Engineer: The target is a DUF35 domain-containing protein from Candidatus Thorarchaeota, possibly just one domain of it.

Target: MSDIQMKILASKCLTCSRAVVPPREICPYCGKRSERMRDIELIPEGEVVSYTLLHMPPEGFEPPLLMALVRLEHDAVVLCLLEEGLEEPAMEVGTKVRISIDDQERLRFSPL

Starting nanobody, numbered sequentially along the chain: QVQLQESGGGLVQAGGSLRLSCAASGISLSSLRPAWYRQTPGKQRERIAIIERQGDTLYVDSVKGRFTISRDDAKNTMYLQMNSLIPEDTAVYYCNLRYFRPYNMFSFWGRGTQVTVSS

Structure prediction before any mutation:
């Protein structure tokens, strides 16, 4: 029995079949309005599309800061930070990850 | 790690009452939108009660006047008081938390608790 209790809220456009996070009333890809947008919940797992290591991160973060764009179901994309306390992993495009939320309400990722 | 744990379900005779609890850990309830959902076999999960940002409570018509949603921020727990139960209330009940707009990017679900109302 899976204990996946956290889901990512999104809107799926019924015209172009892509999802956007957070939920929106207008599709950012094709411009269709809310009657064509369906609320859905996504499993918090995906794959890395791109990543970068910030050696001079914003105030409040320890350098270096590893950030990734992660593709989820229905081609939704979210920006995530490496989960705190993990050693920087060998990163490549396609790395499978799980998304979580930290104490500061930020999206985090960890390799599967 | 966020976890929601429901309790208080079970078998009850029509006309009876139950109080469901949902304890949260790994996240503070005080900044989130509490909700209760229920699901009967073969049907989609239905939101039956919520607490809005300003504290107002909203209910679907089928439970209005009989069910009361509440929360205790000190115990990081939300509740559903169910009175005057009828067999149609038989369902699995789920607690749910999410952020208020515009930061509503996540939804957290409990594992569900069975409520069975016999006549």
């Amino acid at each position: 029995m899976s204990d996946i209790q956290m889901k990512i809220l999104a809107s799926k456009c019924l015209t172009c079949s892509r999802a956007v996070v957070p939920p929106r009333e207008i599709c950012p890809y094709c411009g269709k309005r809310s009657e064509r947008m369906r609320d859905i919940e996504l499993i918090p797992e995906g794959e890395v599309v791109s990543y970068t290591l910030l050696h001079m991160p914003p105030e409040g973060f320890e350098p270096p800061l590893l950030m990734a764009l992660v593709r989820l179901e229905h081609d939704a994309v979210v920006l995530c930070l490496l989960e705190e306390g993990l050693e920087e992993p060998a990163m490549e495009v396609g790395t499978k990850v799980r998304i979580s939320i930290d104490d500061q309400e930020r999206l985090r990722f960890s390799p599967l | 790690q966020v976890q929601l744990q429901e309790s208080g379900g079970g078998l009850v005779q029509a006309g009876g009452s139950l109080r469901l609890s949902c304890a949260a850990s790994g996240i503070s309830l005080s900044s989130l939108r509490p909700a209760w959902y229920r699901q009967t076999p073969g049907k989609q999960r239905e939101r039956i009660a919520i607490i809005e940002r300003q504290g107002d409570t909203l209910y679907v018509d089928s439970v209005k006047g009989r069910f009361t949603i509440s929360r205790d921020d000190a115990k990081n727990t939300m509740y559903l008081q169910m009175n005057s139960l009828i067999p149609e209330d038989t369902a699995v009940y789920y607690c749910n938390l999410r952020y208020f707009r515009p930061y509503n990017m996540f939804s957290f679900w409990g594992r569900g608790t069975q409520v069975t109302v016999s006549s």

Analyst: Every structure and outcome here comes from prediction, and none from a binding measurement.

Engineer: The first round makes three changes in the nanobody's CDR3 loop: Met105 to Trp, Phe106 to Glu and Ser107 to Phe. What happens?

Analyst: The starting design has no reliable docking position, so the old residues have no assignable contacts. The variant ranks worse. It is also unplaced, and no single change can be blamed.

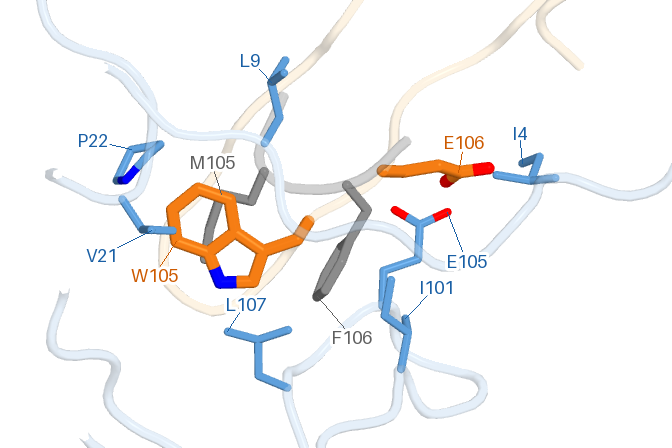
Met105 to Trp and Phe106 to Glu, with old side chains gray, new ones orange and target residues, including Leu9, Ile101 and Leu107, blue. Here and below, any dashes link polar atoms that lie close in one sampled model; the text follows the consensus of the predictions, so the two can differ.

Engineer: What about Met105 to Trp alone?

Analyst: Predicted affinity stays about level. The placement is still uncertain, and the starting design remains the incumbent.

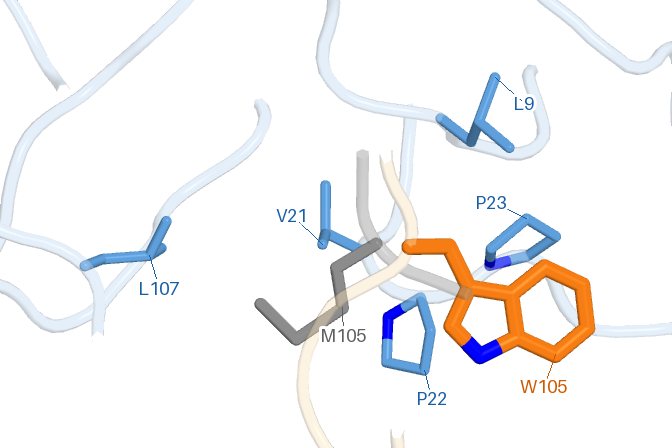
Met105 to Trp, with target Leu9, Val21 and Pro22.

Engineer: And Phe108 to His, also in CDR3?

Analyst: That comes out behind in the prediction. Histidine is more polar, but neither version docks reliably, so contacts offer no explanation.

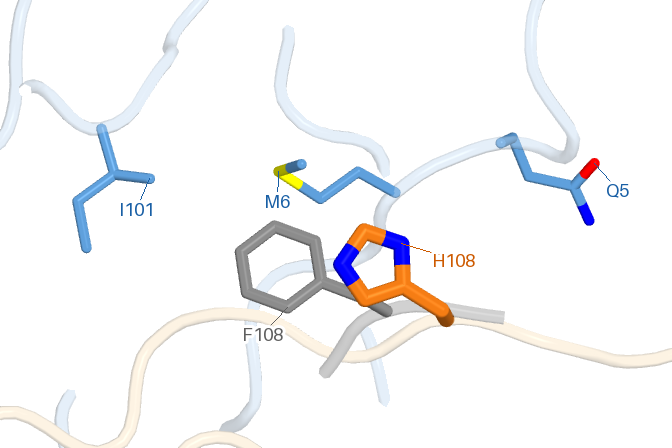
Phe108 to His, with target Gln5, Met6 and Ile101.

Engineer: Ser107 to Asp adds a negative charge. How does it fare?

Analyst: Predicted affinity falls. Again there is no dependable complex to interpret.

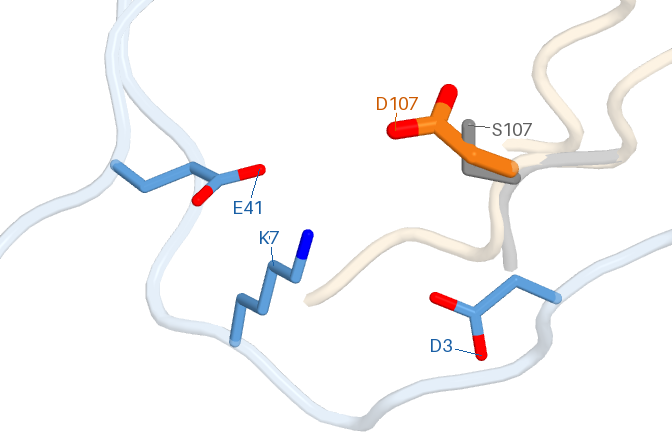
Ser107 to Asp, with the old binder overlaid on the new pose near target Asp3, Lys7 and Glu41.

Engineer: And removing that side chain, with Ser107 to Gly?

Analyst: It ranks worse, with the docking still unresolved. Serine may offer something both replacements lack.

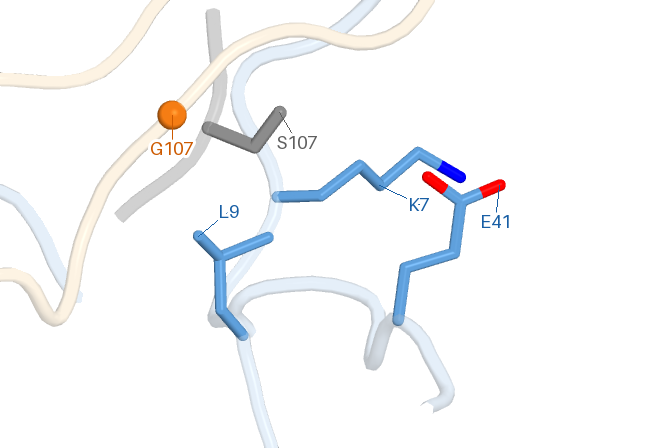
Ser107 to Gly, with target Lys7, Leu9 and Glu41.

Engineer: What does Met105 to Ser do?

Analyst: Predicted affinity rises, and this becomes the incumbent. Methionine had no assignable partners, but now a credible complex appears, with Ser105 resting against target Leu9 and their backbones hydrogen bonded. A small side chain probably lets the loop approach that target strand.

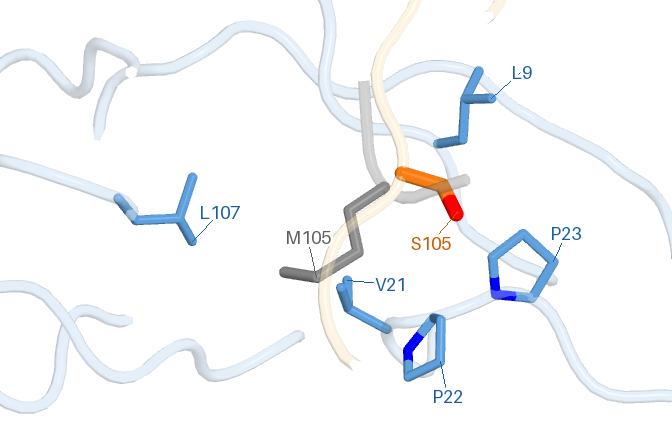
Met105 to Ser, with target Leu9, Val21 and Pro22.

Engineer: Building on that, Phe106 to Ala?

Analyst: The phenylalanine lies against target Ile101 and Leu107. With alanine, predicted affinity decreases and the docking turns uncertain. A methyl group is probably too small to cover that hydrophobic patch.

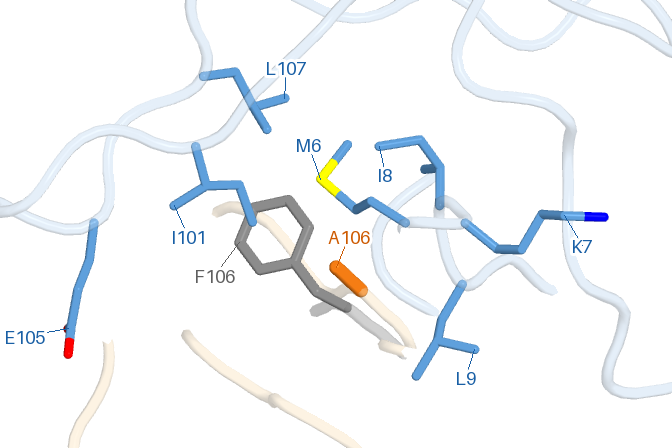
Phe106 to Ala, with target Met6, Ile8, Ile101 and Leu107.

Engineer: Ser105 to Leu replaces the residue bonded to target Leu9. What follows?

Analyst: The design ranks far worse and loses its defined placement. Leucine, like methionine and tryptophan, may be too bulky for the backbones to meet.

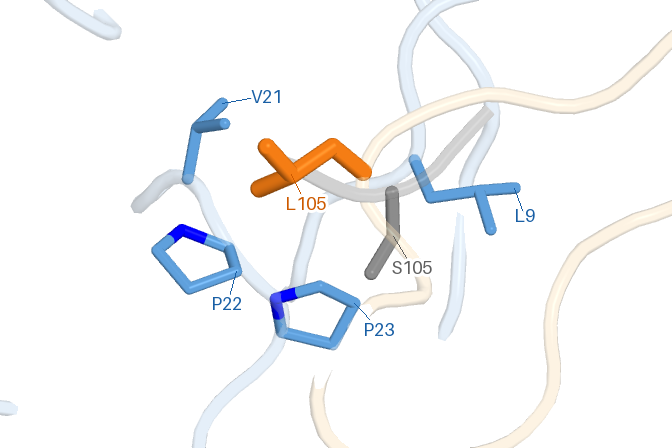
Ser105 to Leu, with target Leu9, Val21 and Pro22.

Engineer: How about Tyr99 to His, earlier in CDR3?

Analyst: The tyrosine touches target Glu105 and hydrogen bonds to it. The swap leaves predicted affinity essentially unchanged, so the incumbent stays. Histidine reproduces both interactions, which may explain the tie.

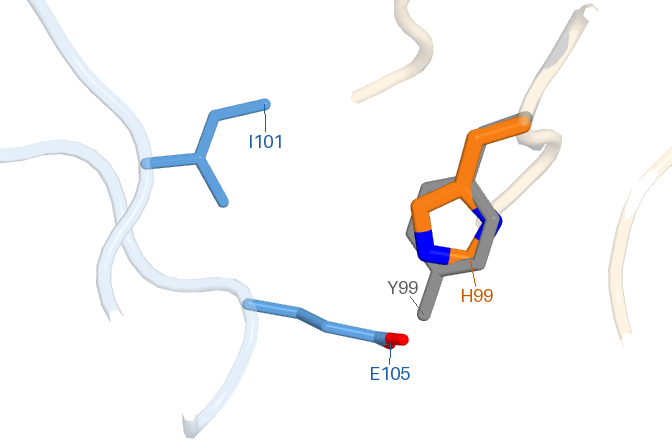
Tyr99 to His, with target Ile101 and Glu105.

Engineer: Asn104 sits against target Leu107. What comes of Asn104 to Tyr?

Analyst: It comes out behind in the prediction. No trustworthy complex remains to show why the larger ring is disfavored in this loop.

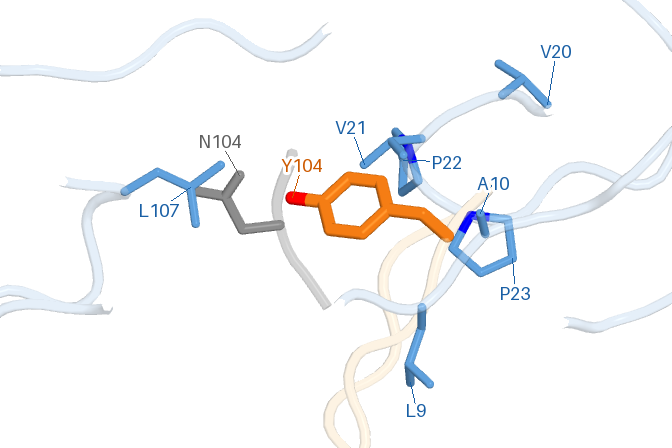
Asn104 to Tyr, overlaid on the earlier pose near target Val21, Pro22 and Leu107.

Engineer: Now Asn96 to Ile, Tyr103 to Arg and Ser105 to Asp together?

Analyst: Asn96 grazes target Glu41, Tyr103 brushes target Val21 and Pro22, and Ser105 pairs with target Leu9. Predicted affinity falls sharply, and the docking becomes unreliable. Losing the serine is a plausible cause, but the changes are not separated.

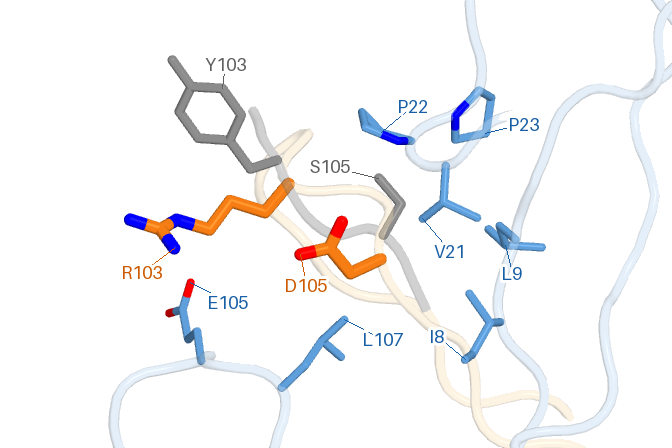
Ser105 to Asp and Tyr103 to Arg, with target Leu9, Val21 and Pro22.

Engineer: Phe106 to Val, at the residue covering target Ile101 and Leu107?

Analyst: It ranks about the same and is not kept. Valine contacts target Met6, Ile8 and Ile101, while the binder's Tyr99 also reaches that Ile101. Taken with the alanine result, this suggests the site needs some hydrophobic bulk, though not necessarily a ring.

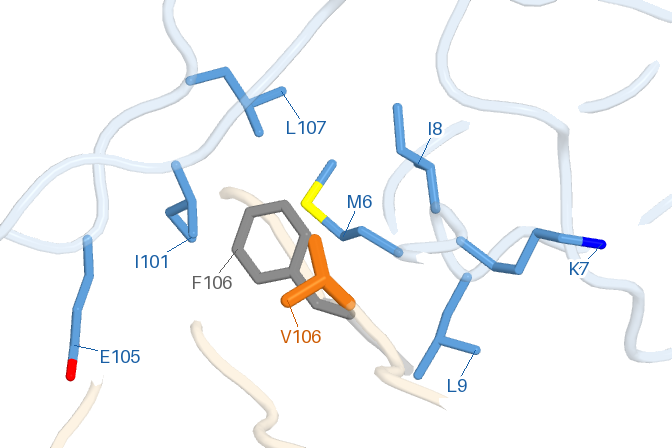
Phe106 to Val, with target Met6, Ile8, Ile101 and Leu107.

Engineer: And Tyr99 to Leu, where tyrosine hydrogen bonds to target Glu105?

Analyst: Predicted affinity increases, making this the incumbent. Leucine still lies against Glu105 but cannot form that bond, so the bond appears dispensable. The contacts do not explain the gain itself.

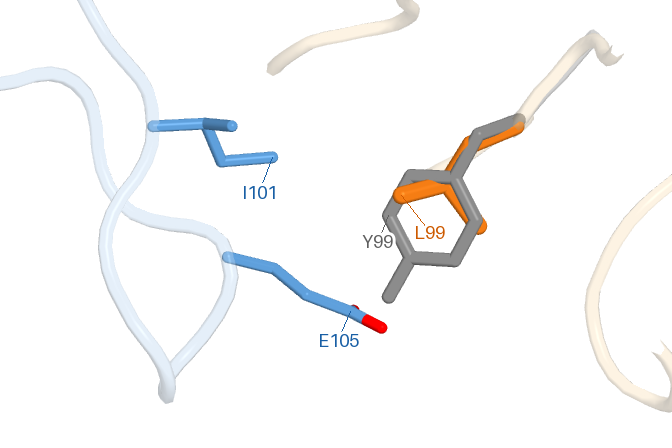
Tyr99 to Leu, with target Ile101 and Glu105.

Engineer: What about Ser107 to Arg?

Analyst: Ser107 pairs its backbone with target Lys7, touches target Leu9 and hydrogen bonds to target Glu41. Arginine ranks far worse, with no settled placement, although its charge complements glutamate. A small hydroxyl side chain probably fits best, since glycine and aspartate also lost ground.

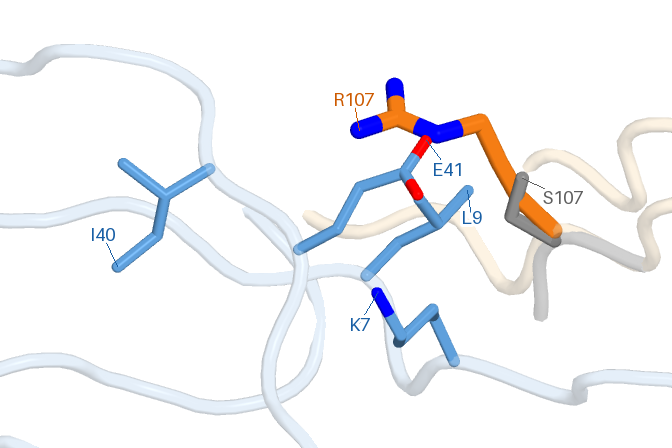
Ser107 to Arg, overlaid on the earlier pose near target Lys7, Leu9 and Glu41.

Engineer: How do Tyr103 to Asp, Asn104 to Tyr and Phe106 to Leu fare together?

Analyst: In the incumbent, Tyr103 skims target Val21 and Pro22, Asn104 meets target Leu107, and Phe106 covers target Met6, Ile8, Ile101 and Leu107. The combination comes out far ahead in the prediction, and all three changes carry forward.

Asp103 keeps the same faint contacts, and Leu106 covers the same four residues. Tyr104 lies on target Ile101 and Leu107 and hydrogen bonds to the backbone of target Glu105. That tyrosine ranked worse alone in an earlier design, so its value seems to depend on its neighbors. Perhaps the smaller leucine makes room, but no one change can take the credit.

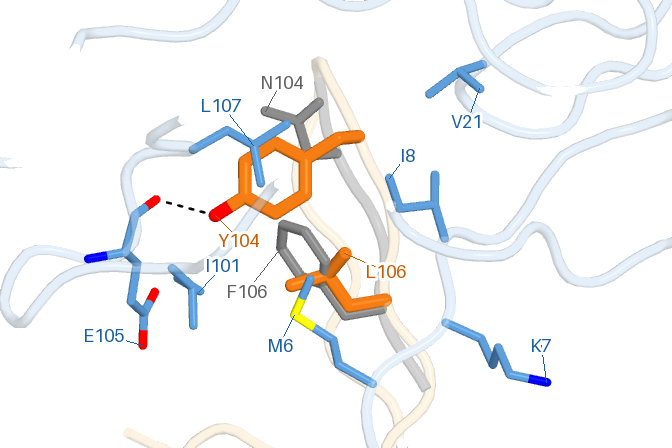
Phe106 to Leu and Asn104 to Tyr, with target Met6, Ile8, Ile101, Glu105 and Leu107.

Engineer: Next, Leu99 to Phe, Arg101 to Tyr and Asp103 to Thr?

Analyst: Leu99 now only brushes target Ile101 and Glu105, Arg101 forms a salt bridge with that glutamate, and Asp103 grazes target Val21 and Pro22. Predicted affinity decreases steeply, leaving no reliable complex. The missing charge pair may contribute, though any of the changes could be responsible.

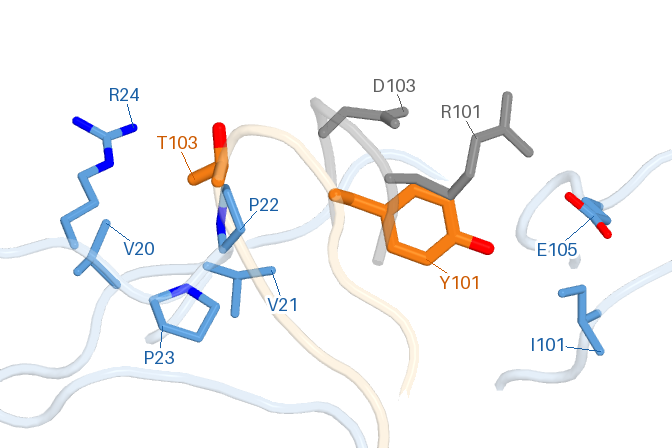
Asp103 to Thr and Arg101 to Tyr, overlaid on the earlier pose near target Val21, Pro22 and Glu105.

Engineer: And Asp103 to Leu alone, beside target Val21 and Pro22?

Analyst: It ranks far worse. The nanobody docks differently, with Leu103 against target Pro22 and its backbone bonded to target Leu9, formerly the partner of Ser105. Leucine may favor a poorer alignment of the loop, so even a lightly touching position can matter.

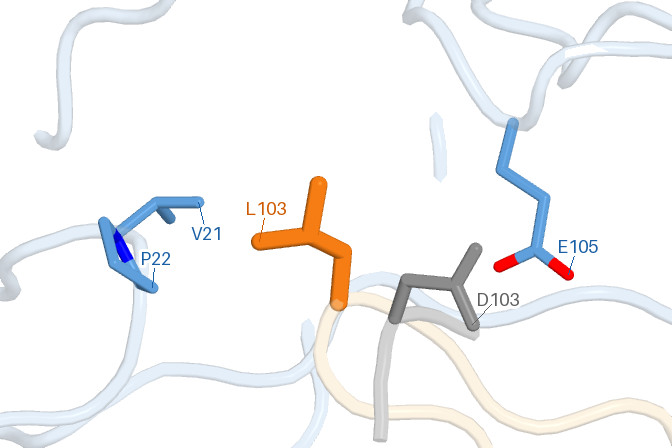
Asp103 to Leu, with the old binder overlaid on the new pose near target Val21, Pro22 and Glu105.

Engineer: Arg101 to Gly, at the salt bridge to target Glu105?

Analyst: Predicted affinity falls. Glycine makes only a glancing contact with target Pro22, and the binder's Phe100 loses its contact with target Leu9. The lost charge pair and a looser loop probably both contribute.

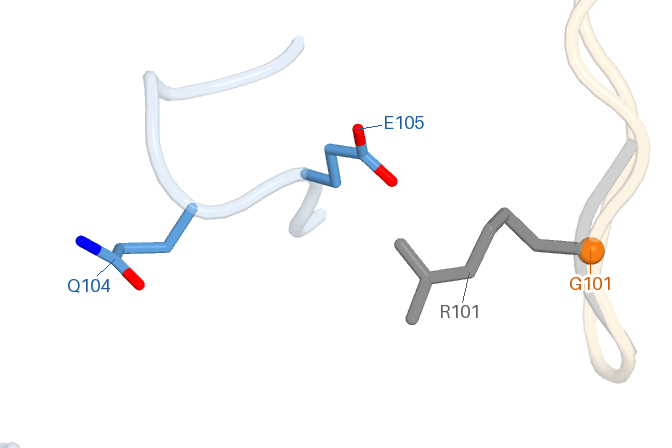
Arg101 to Gly, with target Gln104 and Glu105.

Engineer: Which design is best overall?

Analyst: The one carrying Tyr99 to Leu, Tyr103 to Asp, Asn104 to Tyr, Met105 to Ser and Phe106 to Leu. It ranks far better than the start, with a confidently predicted interface.

Its sequence: QVQLQESGGGLVQAGGSLRLSCAASGISLSSLRPAWYRQTPGKQRERIAIIERQGDTLYVDSVKGRFTISRDDAKNTMYLQMNSLIPEDTAVYYCNLRLFRPDYSLSFWGRGTQVTVSS

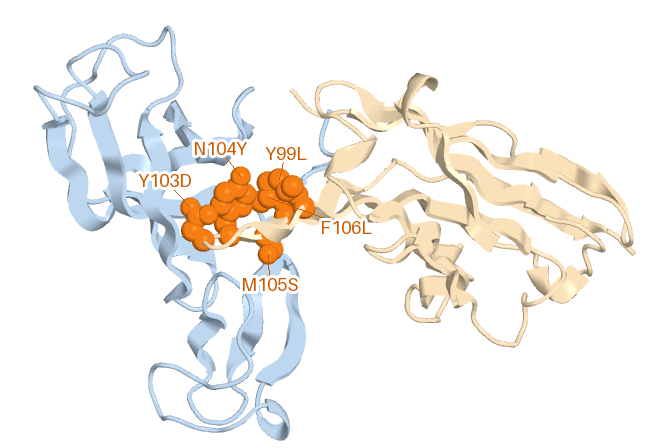
The whole final complex, with the target pale blue, the binder pale orange and side chains that differ from the start as orange spheres.

Engineer: So what does this target want from a binder?

Analyst: The predictions favor backbone pairing along the target's N-terminal stretch: binder Ser105 with Leu9, Ser107 with Lys7 and framework Trp109 with Gln5. Binder position 105 suits a small side chain, and 107 a small hydroxyl that can reach target Glu41, which Trp109 also bonds to.

Beside that, they favor hydrophobic cover for target Met6, Ile8, Ile101 and Leu107, supplied by binder Leu106, Phe108 and, in this loop context, Tyr104. Binder Arg98 and Phe100 rest on target Leu9, and leucine is preferred at binder position 99. Positive charges meet the target's acids, Arg101 with Glu105 and framework Arg111 with Asp3, though the latter pair was never varied.

In the binder, the predictions argue against bulk at 105, replacing Ser107, shrinking 106 to alanine, histidine at 108, leucine at 103 and removing the side chain of Arg101.